# Design review: a helical minibinder against a recombinase

The starting design was an 87-residue minibinder of three helices, modelled against a helical stretch of a recombinase.

Target sequence, possibly a single domain: MKAYEKYLNEEKDRLVEVHTDWLKEIDNYIKCLEYNIEQSELNYLKDQEIFIERLERLESRIKELEKPIELKIDADEFKNATFKSTDRGITLERLRGDI

Starting design: MSETFKKARKILRNIGKHPPTPEDLKIIEKAFDEHIAMLEDLKQKFIDVGDYDKAENVVEPMIRLIKYFKSRIKKLRKRAEKLEALQ

Predicted complex (target, then binder):
């Protein structure tokens, strides 16, 4: 009985030592995991910022292209209206959308 | 050692090669649950032989520390799930 109890106590102490060593490693590994996921989150935010910048630049380019086309059409309508006013008033009303 | 413990240990050793996935973190949480169960059994074995000092002042603090580590892993898993949903 004494020898069996001594064996059980030695085994328990060995298990405590094994778990103690493992707990120290776990804290270090969790710190590494926390760092790695923080870096992934920062990379996502950086990529999102780049994507938003590209969308804003594309919107600005579309607005610049729309302005010259509108002015061009208006100038051509004024020229056609002046030239055609003696012959075809109906054509001028259709171009202006005189409804 | 359990197969879950071996898997968790492999995940932890390979952190630098791959970002953790929510599945990887669930495996680590399960390994912590298994370790808590083993330490509860060890605590009871010290109580059964009358070594209350080791039960309360050595094993019980280890149980509390693993529970704290599990909480940190659970928070990391929620962050990782959020990242996967955004991608």
């Amino acid at each position: 009985m004494k020898a069996y109890e001594k064996y059980l106590n030695e085994e328990k102490d060995r298990l405590v030592e094994v778990h103690t060593d493992w707990l120290k490693e776990i804290d270090n590994y969790i710190k590494c995991l926390e760092y790695n996921i923080e870096q992934s989150e920062l990379n996502y935010l950086k990529d999102q910022e780049i994507f938003i910048e590209r969308l804003e630049r594309l919107e600005s380019r579309i607005k610049e292209l729309e302005k010259p086309i509108e002015l061009k059409i208006d100038a051509d309508e004024f020229k056609n209206a002046t030239f055609k006013s003696t012959d075809r008033g109906i054509t001028l009303e259709r171009l202006r959308g005189d409804i | 050692m359990s197969e879950t413990f071996k898997k968790a240990r492999k995940i932890l050793r390979n952190i630098g090669k791959h970002p953790p996935t929510p599945e990887d973190l669930k495996i680590i949480e399960k390994a912590f649950d298994e370790h808590i169960a083993m330490l509860e059994d060890l605590k009871q074995k010290f109580i059964d032989v009358g070594d209350y000092d080791k039960a309360e002042n050595v094993v019980e603090p280890m149980i509390r520390l693993i529970k704290y580590f599990k909480s940190r892993i659970k928070k990391l898993r929620k962050r990782a799930e959020k990242l996967e949903a955004l991608q």

The binder's first helix covered target Trp22 and Tyr29, its second spanned target Lys12 to Ile30, and its third reached as far as target Tyr44. The interface was largely hydrophobic, with salt bridges from binder Lys54, Arg72 and Arg79.

Binding was never measured; all structures and outcomes here were computed predictions. Each variant introduced swaps into the best binder so far, called the reference, and was compared with it.

## Arg13Asn and Leu76Phe

These swaps likely made a poorer binder than the reference. Arg13 had rested on target Tyr29, and Leu76, in the third helix, on target Leu33, Glu34 and Ile37. The variant could not be placed reliably, so its contacts offered no explanation, and neither swap was kept.

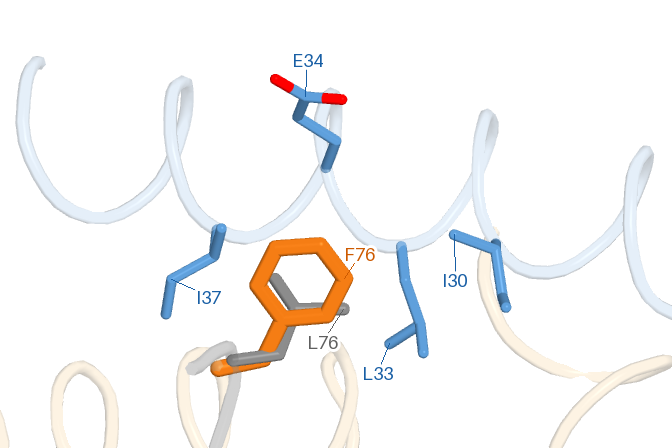
Leu76Phe, with the old side chain in gray, the new one in orange, and target Ile30, Leu33, Glu34 and Ile37 in blue. These views use one predicted model apiece and draw its polar contacts as dashes; the description keeps to bonds found in a majority of the models.

## Leu65Ser

The Leu65Ser variant was predicted to bind more strongly and became the reference. Leucine in the third helix had pressed against target Leu23, whereas serine only grazed target His19 and Leu23. The binder shifted, bringing its Leu25 onto target Tyr29 and Leu33 while giving up contacts that included the Lys54 salt bridge to target Asp13. A small polar side chain may have let the whole bundle settle more favorably.

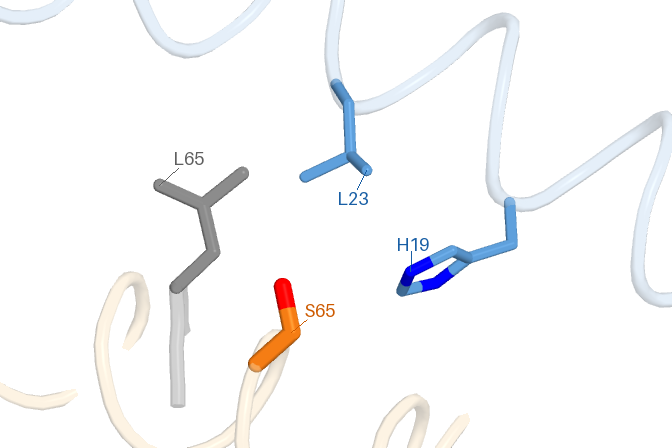
Leu65Ser beside target His19 and Leu23.

## Met62Lys and Leu76Trp

The predicted consequence of this pair was greatly weakened binding, and it was dropped. Met62, in the third helix, had lain against target Val16 and His19, and Leu76 against target Leu33, Glu34 and Ile37. No dependable binding arrangement emerged. Burying a charge or crowding in a large ring could each have been responsible.

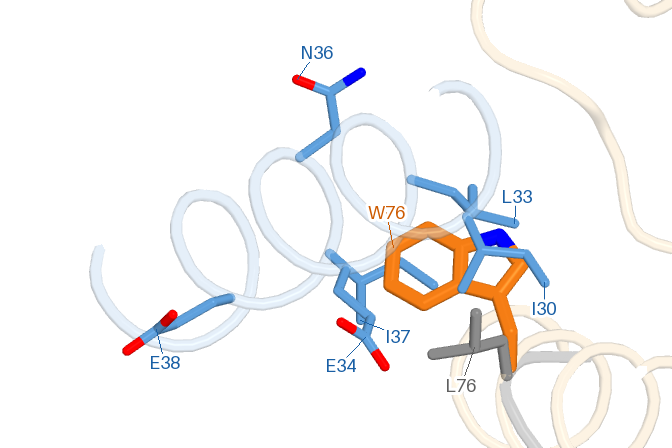
Leu76Trp, with the variant laid onto the earlier design's pose, near target Ile30, Leu33, Glu34, Asn36, Ile37 and Glu38.

## Ser65Ala

Against the target, Ser65Ala made for a worse predicted binder, so serine stayed. Alanine restored packing with target Leu23, but binder Phe5 and Leu12 came away from target Trp22. Since both leucine and alanine trailed serine, the hydroxyl probably mattered beyond small size alone.

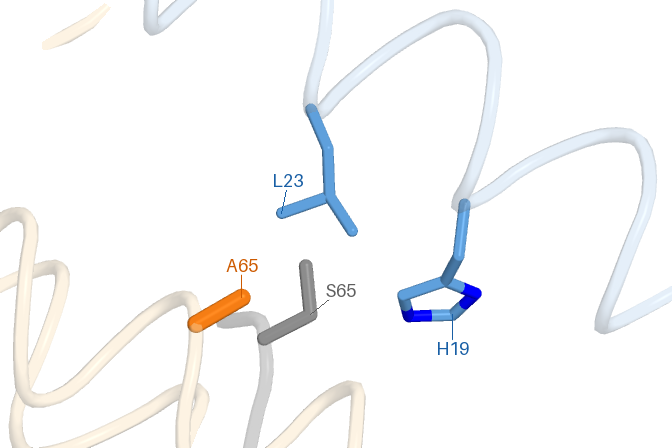
Ser65Ala beside target His19 and Leu23.

## Phe46Val and Val58Asp

With these swaps, the binder's affinity was expected to fall, and neither was retained. Phe46, in the second helix, had covered target Leu8 and Lys12; valine scarcely reached that leucine. Asp58, in the third helix, kept its predecessor's contact with target Lys12 and added a salt bridge to it. Lost aromatic packing or the cost of desolvating aspartate may have outweighed the new charge pair.

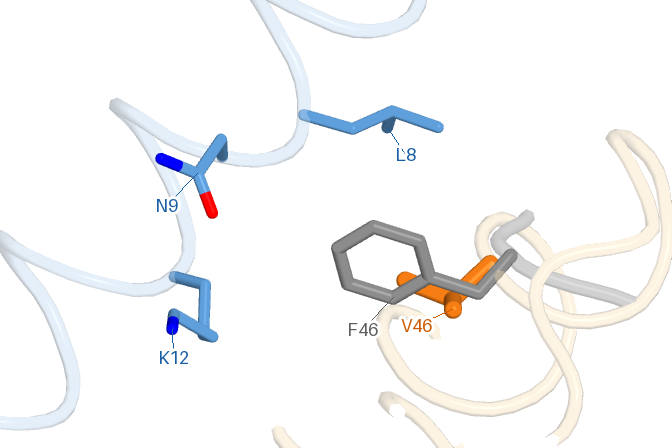
Phe46Val near target Leu8, Asn9 and Lys12.

## Phe32Asp

Phe32Asp likely gave a better binder and was carried forward. The second-helix phenylalanine had leaned on target Trp22 and Ile26, while aspartate hydrogen-bonded to the tryptophan, whose ring NH is a natural partner for a carboxylate. Binder Ile11 also met target Tyr29, although Phe5 and His35 left target Val18. The hydrogen bond plausibly compensated for the lost packing.

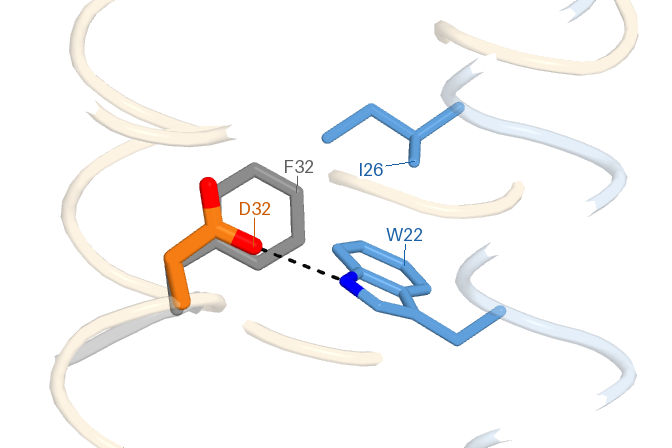
Phe32Asp beside target Trp22 and Ile26.

## Val49Leu

The Val49Leu variant was predicted to bind on par with the reference, which stayed in place. Valine, late in the second helix, already touched target Tyr4 and Leu8, and leucine extended to target Glu5. Binder Asp51 also came close to that glutamate, so repulsion may have offset the extra packing.

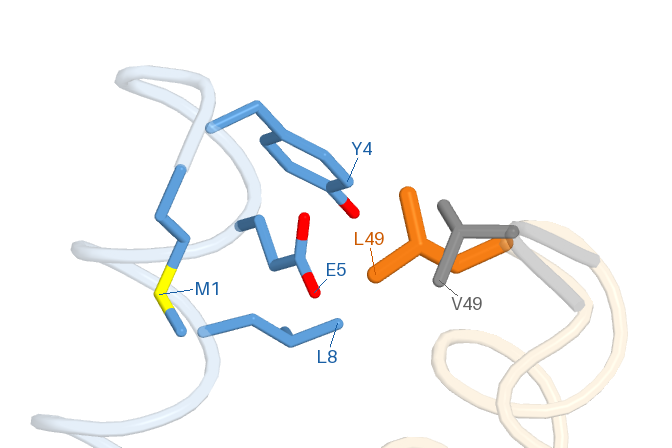
Val49Leu near target Met1, Tyr4, Glu5 and Leu8.

## Phe69Tyr and Ala80Leu

The computed consequence of these third-helix swaps was strengthened binding, and both entered the reference. Tyr69 preserved the ring's contacts with target Leu23, Ile26, Asp27 and Ile30 while adding a hydrogen bond to the aspartate. Leu80 settled against target Ile37, which alanine had hardly reached. Both changes suited their surroundings, but their contributions could not be separated.

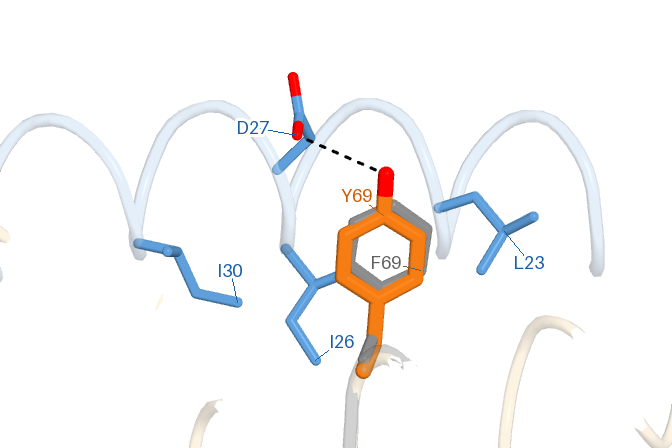
Phe69Tyr among target Leu23, Ile26, Asp27 and Ile30.

## Phe5Tyr and Lys45Tyr

These tyrosines made for a worse binder in the prediction and were set aside. In the first helix, Tyr5 stayed on target Trp22. In the second, Tyr45 traded lysine's contact with target Leu8 for a hydrogen bond to target Asn9 and contact with target Lys12. Binder Leu39, Phe46 and Val49 lost target Leu15, Leu8 and Tyr4, respectively, suggesting that the second helix's hydrophobic packing had loosened.

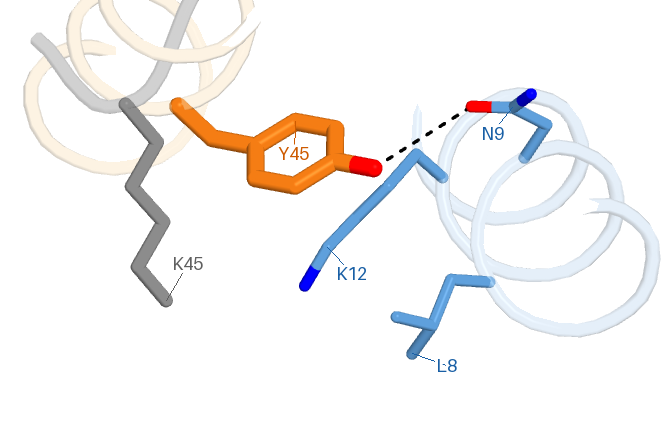
Lys45Tyr, with the old binder laid onto the new pose, near target Leu8, Asn9 and Lys12.

## His35Glu and Met62Lys

With this pair, predicted affinity fell sharply, and the reference stood. His35, in the second helix, had contacted target Val18 and His19; glutamate kept only the latter and hydrogen-bonded to it. Lys62 retained target Val16 and hydrogen-bonded to target Thr20, but lost methionine's contacts with target Leu15 and His19. Both variants containing Lys62 fared far worse, suggesting that charge suited this position poorly, though the swap was never tested alone.

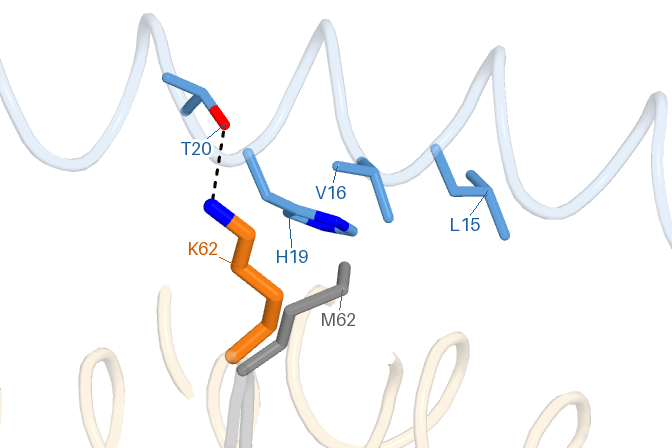
Met62Lys near target Leu15, Val16, His19 and Thr20.

## Met62Ile and Arg79Lys

These third-helix swaps likely produced a poorer binder and were not kept. Isoleucine held target Val16 and His19 but missed target Leu15. Lys79 remained on target Ile37 without arginine's salt bridge to target Glu41. Both swaps preserved chemical class, so reduced reach at either site may have been the cause.

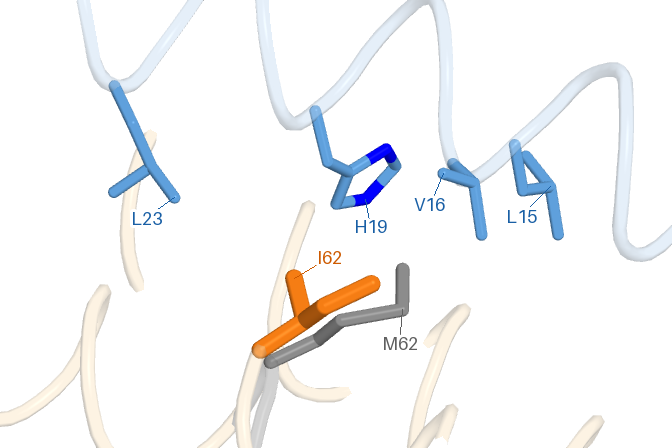
Met62Ile near target Leu15, Val16, His19 and Leu23.

## Leu12Ala

The Leu12Ala variant was expected to bind about as well as the reference, and leucine stayed. Alanine in the first helix kept target Trp22 and Tyr29 but lost target Glu25 and Ile26. Binder Ile28 replaced Ala31 against the tryptophan, so keeping the aromatic rings covered may have been enough.

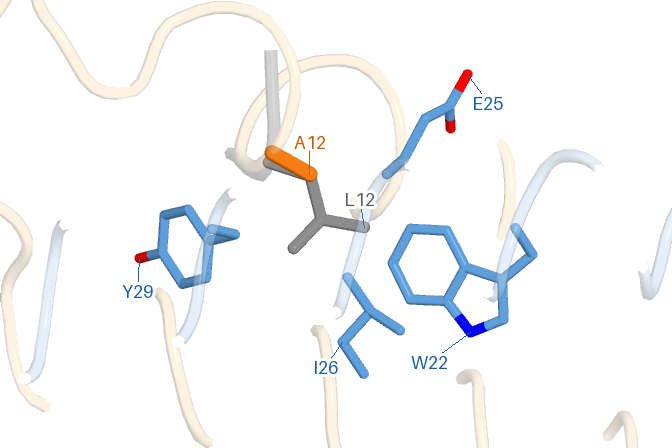
Leu12Ala beside target Trp22, Glu25, Ile26 and Tyr29.

## Asp32Phe, Val49Leu, Ile66Ser and Leu76Ser

The modelled consequence of this set was stronger binding, and all four swaps were carried forward. Phe32 exchanged the hydrogen bond to target Trp22 for packing across target Trp22, Leu23 and Ile26, and Leu49 again added target Glu5. In the third helix, Ser66 only brushed target His19, where isoleucine had rested, and Ser76 kept target Leu33 while releasing target Ile30, Glu34 and Ile37. Binder His35 gained a hydrogen bond to target His19.

The contacts did not clearly explain the gain. Phenylalanine had earlier trailed aspartate at position 32, and Val49Leu alone had been neutral, so the serines or the combination may have mattered.

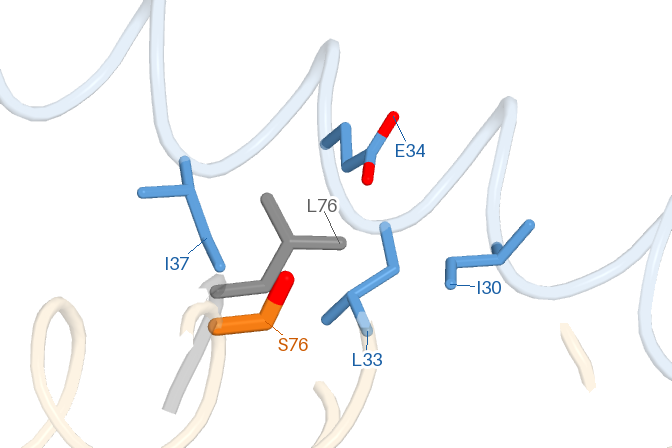
Leu76Ser near target Ile30, Leu33, Glu34 and Ile37.

## Leu25Arg

Leu25Arg made for a worse predicted binder and was discarded. Leucine, early in the second helix, had nestled against target Tyr29 and Leu33, whereas arginine merely skimmed the tyrosine. Binder Pro20 also lost target Leu33, and Ile11 lost target Tyr29. This patch appeared to prefer a nonpolar partner to a long, charged one.

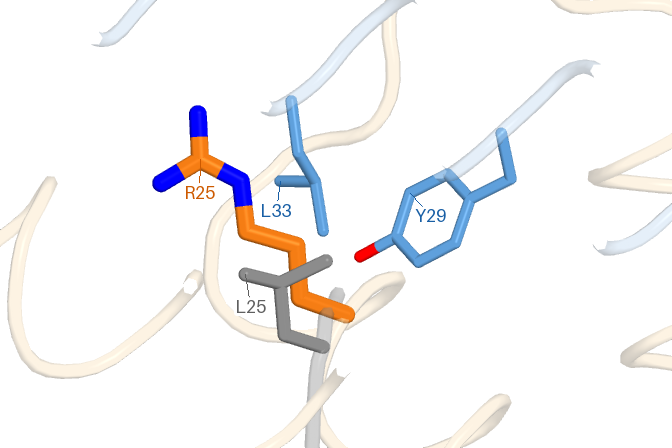
Leu25Arg beside target Tyr29 and Leu33.

## Leu39Tyr

With Leu39Tyr, predicted affinity held steady, and the swap was not adopted. The second-helix tyrosine kept leucine's contact with target Leu15 and added packing and a hydrogen bond with target His19. Binder His35 lost those same interactions with the histidine, so one partner seemed simply to replace another.

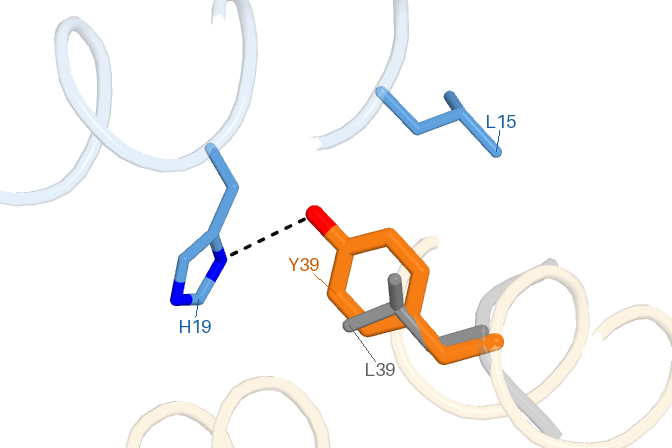
Leu39Tyr beside target Leu15 and His19.

## Phe5Tyr

Phe5Tyr alone likely left the binder on par with the reference, which was retained. Tyrosine stayed on target Trp22 but lost target Val18, while binder Arg9 gained a salt bridge to target Asp21. This pointed toward Lys45Tyr as the liability in the earlier pair, although the reference had since changed.

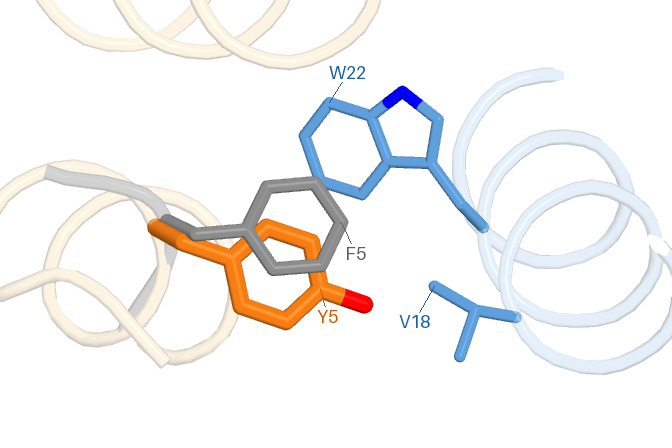
Phe5Tyr beside target Val18 and Trp22.

## The resulting design and the target's preferences

The best design was the variant that combined Asp32Phe, Val49Leu, Ile66Ser and Leu76Ser. It was predicted to be a far better binder than the start, with a confidently modelled interface. Its net changes were Val49Leu, Leu65Ser, Ile66Ser, Phe69Tyr, Leu76Ser and Ala80Leu.

Final sequence: MSETFKKARKILRNIGKHPPTPEDLKIIEKAFDEHIAMLEDLKQKFIDLGDYDKAENVVEPMIRSSKYYKSRIKKSRKRLEKLEALQ

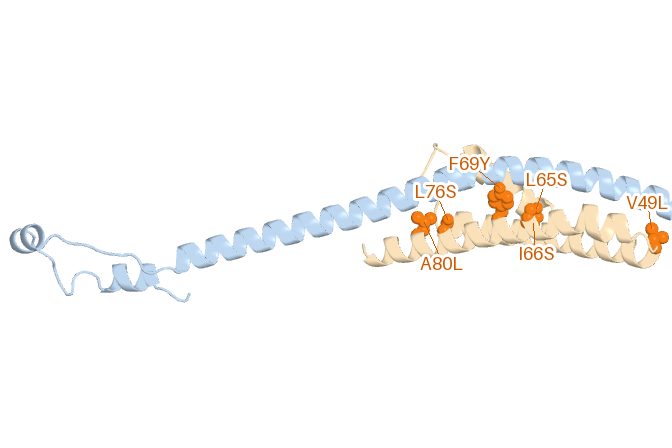
The whole final complex, with the target in pale blue, the binder in pale orange, and side chains that differ from the start as orange spheres.

The predictions favored nonpolar cover along the target's helical face. Binder Phe46 and Leu49 covered target Leu8, Met62 met target Val16, Phe5 and Phe32 lay against target Trp22, and Leu25 held target Tyr29 and Leu33. Tyr69, hydrogen-bonded to target Asp27, was favored together with Leu80 on target Ile37. Serine was the preferred residue tried at binder position 65 and ultimately joined His35 in hydrogen-bonding to target His19, while binder Arg72 and Arg79 paired with target Glu34 and Glu41.

Binder positions 5, 12, 39 and 49 tolerated the single swaps tried, and the choice at 32 may have depended on context. The predictions disfavored arginine at 25 and leucine or alanine at 65. On the less direct evidence of paired swaps, they also argued against lysine at 62, aromatic bulk at 45 or 76, and shortening Phe46 or Arg79. A new polar contact was no guarantee of improvement when it displaced existing packing.